A tyrosine projecting from a helix marks one side of this binding site, which continues across hydrophobic strands and their neighbouring loops. The target is a thiamine phosphate synthase/TenI domain-containing protein from Pseudomonadota, and its partner is a 67-residue minibinder. Computation, not experiment, supplies every structure and every verdict on binding.

Target sequence: MAFDLSLYLVTDAALCDAYGLEQTVEAAVSGGVTIVQLRDKHASDEHMTAQAKRLKTLLAGTGVPLIINDRLQVALESQADGLHVGQSDAAVHEARIAMGKDAIIGLSINTLAQLQAAPVELLNYVGLARSSPPLANKTTLNPLALMDSRN

Starting binder: MEEYEEEIKEAVKKAREEYKKDPDAFLEKHSDEAWADVDLKTGEIAADVALFFDDDKPYVAGNRIAQ

This is the structural model for those sequences.
Amino acid sequence: MAFDLSLYLVTDAALCDAYGLEQTVEAAVSGGVTIVQLRDKHASDEHMTAQAKRLKTLLAGTGVPLIINDRLQVALESQADGLHVGQSDAAVHEARIAMGKDAIIGLSINTLAQLQAAPVELLNYVGLARSSPPLANKTTLNPLALMDSRN
Amino acid sequence: MEEYEEEIKEAVKKAREEYKKDPDAFLEKHSDEAWADVDLKTGEIAADVALFFDDDKPYVAGNRIAQ
């Protein structure tokens, strides 16, 4: 599935509390956000599923996909467009099996070893943490060159 | 809430224009606190962003939240 990472909005608990999550996401999409991740580490799965369903409805027809952070069951029940997982190759395999070939799946990568081991054939994108010393180097922020060198 | 809607929209537009004008400068401005996402099909690099509020004024900056 084609998608656009140009401006990737990641939500947080403050957005949920301060202005209403849906209103904030709607305004951000109107401003040019191209992809949205729902992230609320303290919400129950049931609450987050309800949030995701409302966001899915709001984003319908906009071309902006909805990505769920971590919680595969939430992504499945809400019919989200994808999932972002934190650190586990097993979680990536599980997500691809459960969500199918068209789902957008991303993985957080904190080290060069994790980048080298990542199951890239199952992923659409990787997130690189700039706080990690090996990944803070400008050379490691050219991941297309790194992916080519892995071949 | 209409005033917040327009302020959020403009903050996002400003961030998008800054990124388009000079992606490297945008990423470097947030280098200690931001995630960068790489599209594995195209190799395009994008910065993750979040909305923040400072004294009820919204602004967009690099995503400081660990994923």
């Amino acid at each position: 599935m084609a998608f656009d990472l140009s401006l990737y909005l990641v939500t947080d608990a403050a957005l949920c509390d301060a202005y209403g999550l849906e209103q904030t996401v709607e305004a951000a999409v109107s401003g040019g956000v191209t992809i949205v991740q729902l992230r609320d580490k303290h919400a129950s799965d049931e609450h987050m599923t309800a949030q995701a369903k409302r966001l899915k409805t709001l984003l319908a027809g906009t071309g902006v996909p909805l990505i769920i952070n971590d919680r595969l069951q939430v992504a499945l029940e809400s019919q989200a467009d994808g999932l972002h997982v934190g650190q586990s190759d097993a979680a990536v395999h599980e997500a691809r099996i459960a969500m199918g070939k068209d789902a957008i799946i991303g993985l957080s990568i904190n080290t060069l070893a994790q980048l080298q081991a990542a199951p890239v054939e199952l992923l659409n994108y990787v997130g690189l943490a700039r706080s990690s010393p090996p990944l803070a180097n400008k050379t490691t922020l050219n991941p297309l060159a790194l992916m080519d060198s892995r071949n | 809430m209409e005033e917040y809607e327009e302020e959020i929209k403009e903050a996002v537009k400003k961030a998008r224009e800054e990124y388009k004008k000079d992606p490297d400068a945008f990423l470097e401005k947030h280098s200690d606190e931001a995630w960068a996402d790489v599209d594995l099909k195209t190799g395009e690099i994008a910065a993750d962003v979040a909305l923040f509020f400072d004294d009820d004024k919204p602004y967009v900056a690099g995503n400081r939240i660990a994923q």

All mutations are in the binder. Each candidate is made from, and compared with, the working design, meaning the best so far.

Q: What does I8E+F53G do to the starting design?

A: It ranks far worse, with no reliable binding pose. Binder I8, in helix 1, rested against target T24, A27 and A28, while F53, in strand 2, covered target L15 and Y19. Putting a charge in one largely nonpolar contact and deleting the other probably undermines both.

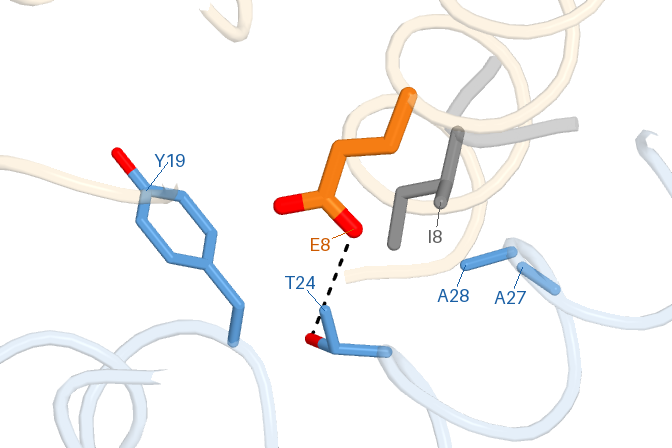
I8E near target Y19, T24, A27 and A28, with the old side chain gray, the new one orange and target residues blue. Only one of the repeated predictions is pictured each time, with dashes for its possible hydrogen bonds; the text goes by what most predictions agree on, which may be fewer bonds.

Q: How does V12N+L51M fare?

A: It ranks worse, and its placement is uncertain. Binder V12 nestled against target A28, G31, G32 and V33, a patch offering an amide few side-chain partners. L51, in strand 2, only grazed target L9, L15, T24 and A28. The two effects cannot be separated here.

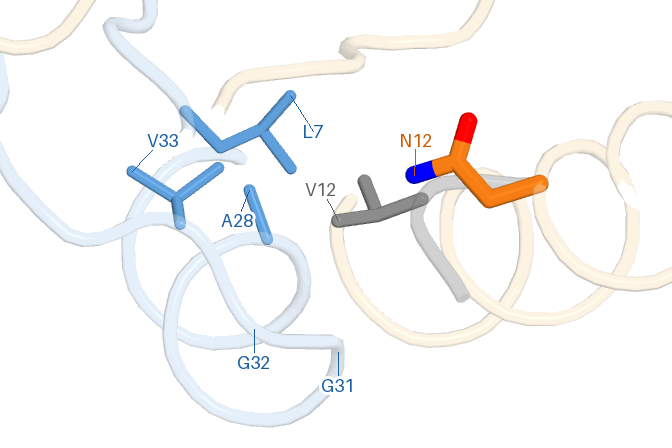
V12N, overlaid on the earlier design's pose, near target A28, G31, G32 and V33.

Q: What about Y19F+L51Y?

A: The predicted effect is negative, and no dependable pose emerges. The binder's own Y19, in helix 1, brushed target S6 and now loses its hydroxyl. Position 51 gains a bulky, polar-tipped ring that may fit poorly among its mostly aliphatic neighbours.

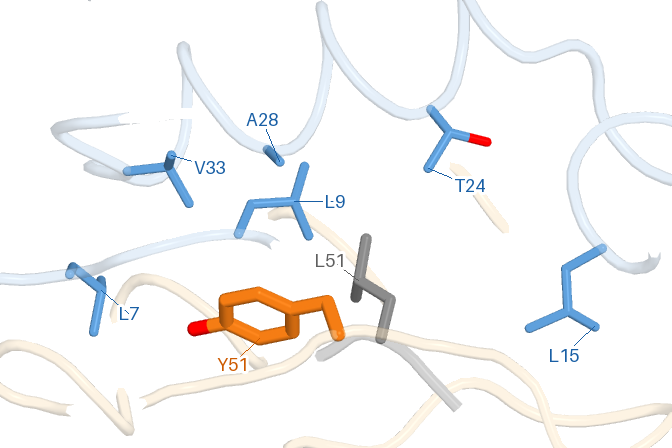
L51Y among target L9, L15, T24 and A28.

Q: How does E5G+A36E+G43A+L51F compare?

A: It ranks far worse, without a credible pose. Binder E5 skimmed target A27, A36 in strand 1 shared a backbone hydrogen bond with target L128, and G43 had no steady partner. Glycine may loosen helix 1, or the larger side chains at 36 and 51 may disturb the fit.

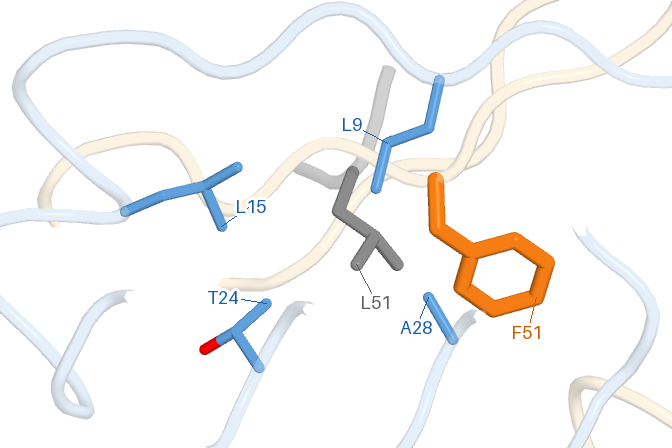
L51F, overlaid on the earlier design's pose, near target L9, L15, T24 and A28.

Q: What happens with V12N alone?

A: This is expected to be a much weaker binder, and it cannot be placed reliably. Here the loss belongs to position 12. Asparagine probably sheds water without adequate compensation where valine met the target's A28 and G31 to V33.

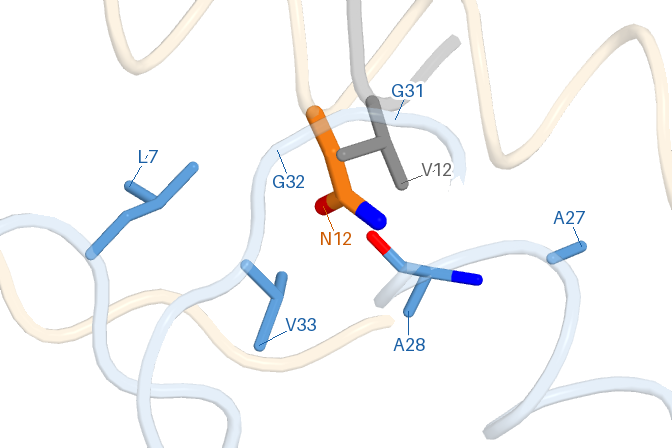
V12N beside target A28, G31, G32 and V33.

Q: And Y4T+V12E+S31Q+F53Y?

A: The combination is predicted to be highly damaging and leaves the pose unresolved. Binder Y4 and F53 both lay against target Y19, and the backbone of target R130 or its side chain was within reach of binder S31, with which it shared a hydrogen bond. A charge at 12 fits the suspicion that polarity is unwelcome there, but the other mutations may contribute.

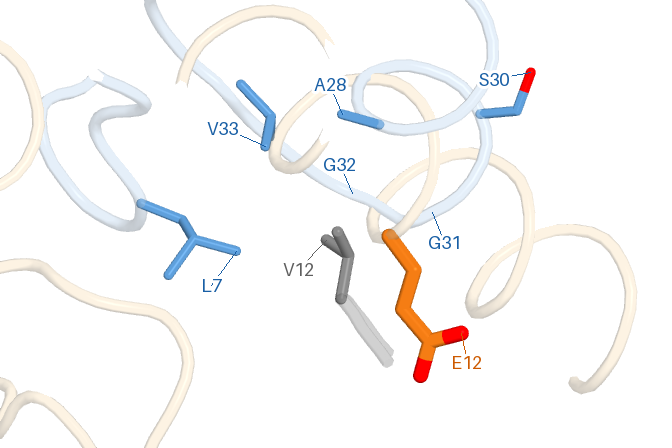
V12E, overlaid on the earlier design's pose, near target A28, G31, G32 and V33.

Q: What does E28D change?

A: It is predicted to be tolerated, ranking about the same. In binder helix 2, the shorter acid trades a salt bridge with target K138 for one with R130, plausibly an even exchange. The starting design remains the working design.

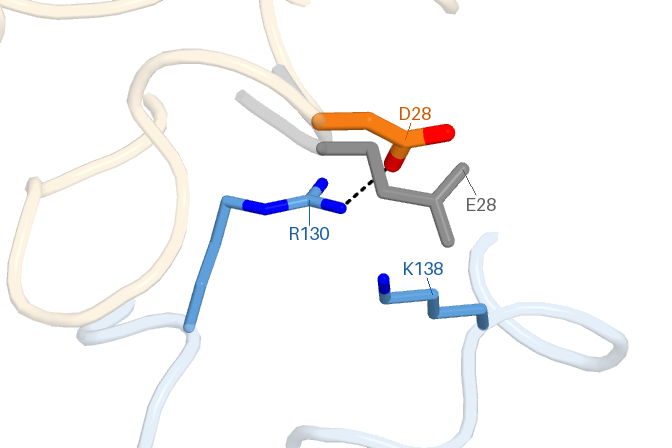
E28D with target R130 and K138.

Q: Where does L27V+D37N+A47S+D48G rank?

A: It ranks worse, with no trustworthy pose. Binder D37 lay against target L5, Y8 and Y125, A47 grazed target Y8, and D48 met target V10, while L27 had no steady contact. Altering both binder strands, one with a flexible glycine, may weaken their pairing with the target.

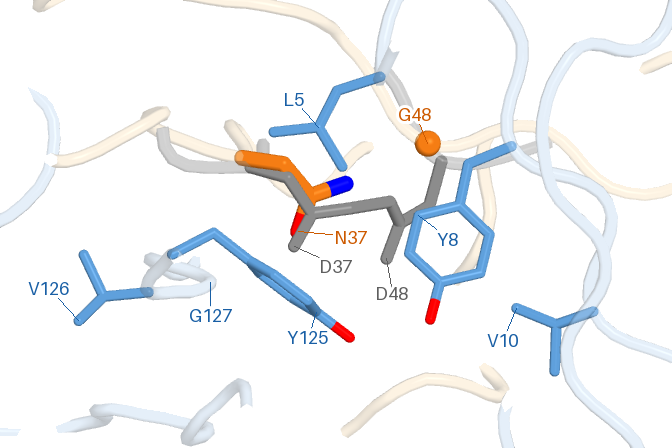
D37N and D48G near target L5, Y8, V10 and Y125.

Q: What is the effect of A46G?

A: It ranks far better and becomes the working design. Removing this methyl group from strand 2 lightens the contact with target L5 and S6. Elsewhere, binder M1 reaches target Q23, L27 reaches target R130 and D39 reaches target F3, although D48 leaves target V10. Glycine may relieve crowding and let the whole binder settle differently.

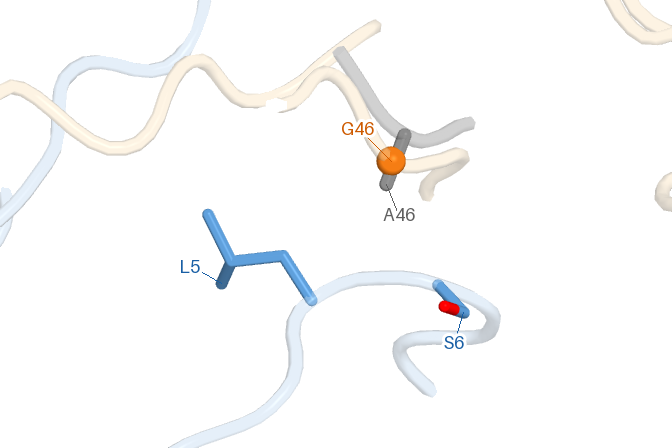
A46G beside target L5 and S6.

Q: How does L27G+D37N+I45A+V49A fare?

A: The predicted effect is strongly negative, and the pose is indeterminate. Binder L27 loses the side chain that met target R130, and V49 shrinks where it lay against target L7. D37 loses its charge near target Y8 and Y125, while I45 had no steady partner. Lost hydrophobic bulk is one plausible cause.

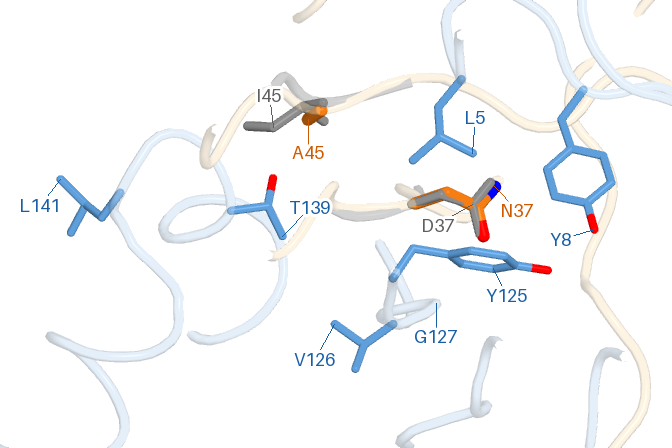
D37N and I45A near target L5, Y8, Y125 and L141.

Q: What about L27N+S31N+A34L+V49P?

A: It ranks far worse and lacks a reliable pose. Binder positions 27, 31 and 34 all adjoined target R130, and V49 made backbone hydrogen bonds with target Y8 and V10. Proline has no backbone NH to donate, making it a likely, though not isolated, culprit.

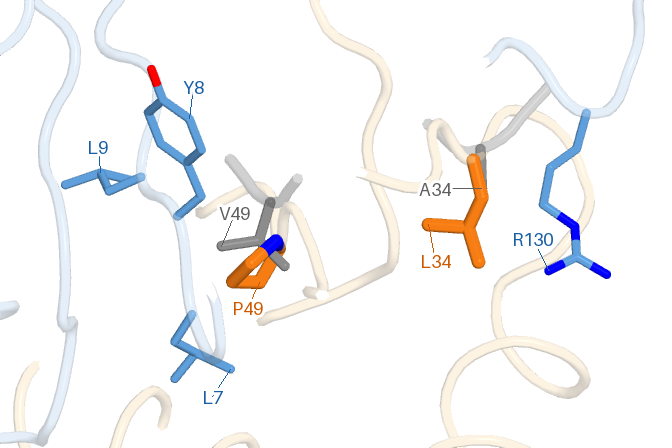
V49P and A34L near target L7, Y8, L9 and R130.

Q: How does V38L+V49M compare?

A: A weaker binder is expected. Both strand positions keep their backbone hydrogen bonds. Binder L38 adds side-chain contact with target V126, M49 extends beyond target L7 to L9 and V33, and D48 regains target V10. However, binder D56 loses its hydrogen bond to target Y19. The added contact does not pay, perhaps because β-branched valine suits these strands better.

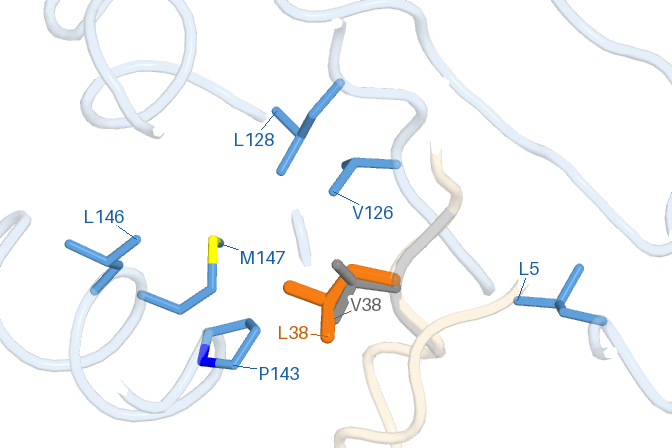
V38L near target V126, L128 and P143.

Q: What does K13Q+Y19W do?

A: The pair is predicted to be advantageous and is carried forward. In helix 1, Q13 stays against target G31 but lacks the backbone hydrogen bond seen with K13. Binder W19 touches target S6 more lightly than tyrosine did, and binder L27 gains target L141. These contacts do not readily explain the gain.

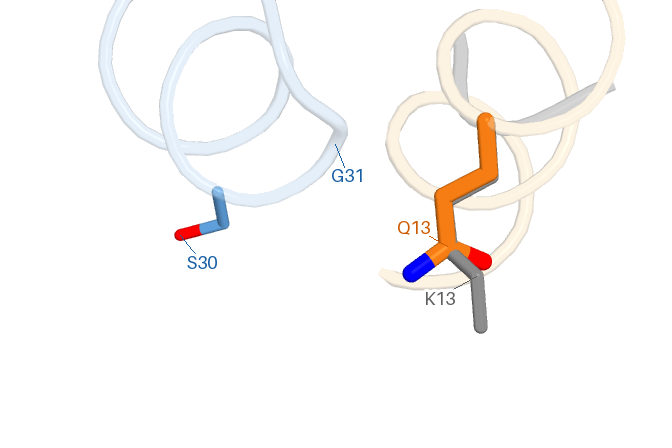
K13Q beside target S30 and G31.

Q: And E5M+F53A?

A: The predicted effect is neutral, so the working design stays. Binder M5 exchanges a hydrogen bond with target Y19 for contact with target Q23 and A27. A53 gives up a faint touch on target L15, while binder L51 gains target L9. Gains and losses may cancel.

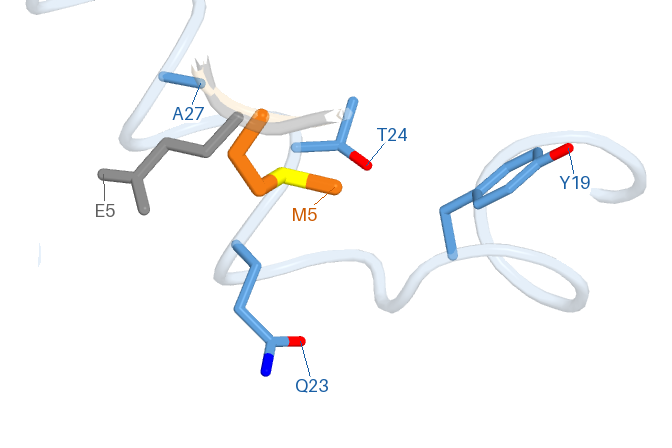
E5M near target Y19, Q23 and A27.

Q: Where does V12A+R16Q+A50V+F52K rank?

A: It ranks better and becomes the working design. Binder A12 keeps target A28 and G31 while releasing G32 and V33. Q16 hydrogen-bonds to the backbone of target G32, where arginine simply rested, and binder A15 gains target L7. V50 lightly touches target L9, V10 and now D12, whereas K52 gives up target L15 and binder L27 loses target L141. A smaller nonpolar residue at 12 may let helix 1 approach more closely, but no single mutation can be credited.

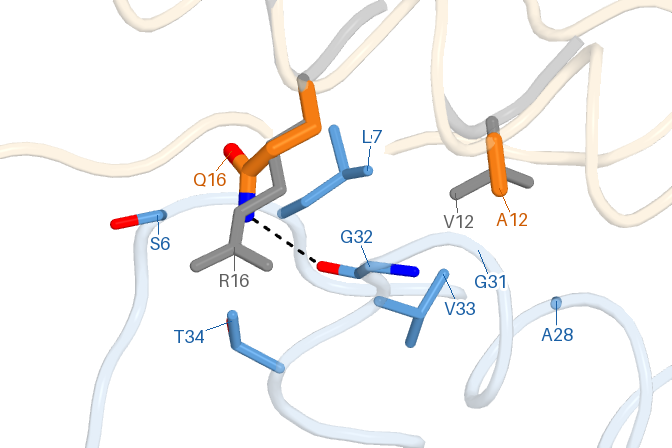
V12A and R16Q near target L7, A28, G31, G32 and V33.

Q: What follows from W19Y?

A: The predicted effect is negative, so tryptophan stays. Either ring contacts target S6, and with tyrosine, binder D24 and V38 even gain target K138 and L128, respectively. The preference for tryptophan is not explained by these contacts.

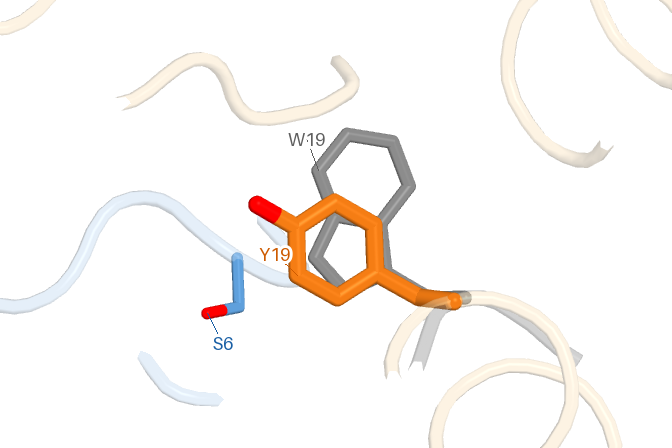
W19Y beside target S6.

Q: How does Q13R fare?

A: It ranks about the same and is not adopted. Binder R13 retains the backbone hydrogen bond with target G31 but loses the close packing there, suggesting that the exact side chain matters little.

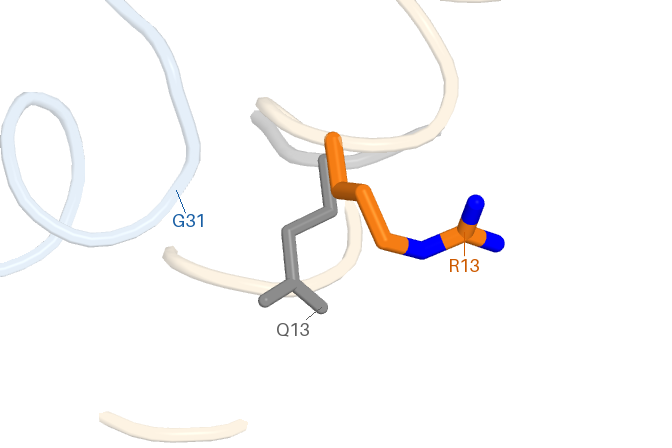
Q13R beside target G31.

The best design carries V12A+K13Q+R16Q+Y19W+A46G+A50V+F52K. It ranks far better than the start, and its interface is predicted with confidence.

Final binder: MEEYEEEIKEAAQKAQEEWKKDPDAFLEKHSDEAWADVDLKTGEIGADVVLKFDDDKPYVAGNRIAQ

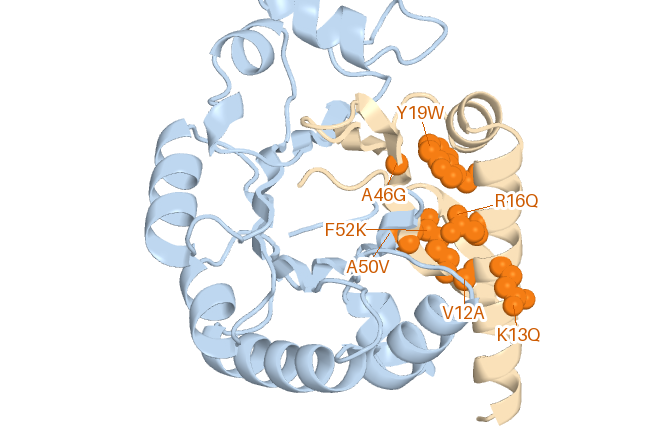
The final complex, with the target pale blue, the binder pale orange and side chains that differ from the start as orange spheres.

The predictions favor a binder that pairs its backbone with the target's strands: binder A36 and V38 with target L128 and V126, and binder A47 and V49 with the target's S6 to V10 stretch. They favor valine at 38 and 49 and, most clearly, glycine at 46. Binder W35 and L40, never varied, supply broad hydrophobic contact around target A129 and V126.

Along helix 1, the predictions favor hydrophobic I8 against target Y19, T24, A27 and A28, a small nonpolar residue at 12, and tryptophan over tyrosine at 19. Glutamine at 16 offers a hydrogen bond to target G32, while 13 accepts glutamine or arginine. Asparagine at 12 is the clearest thing to avoid. Charges at 8 or 12, proline at 49 and aromatic rings at 51 also look unfavorable, though each was tried only alongside other mutations.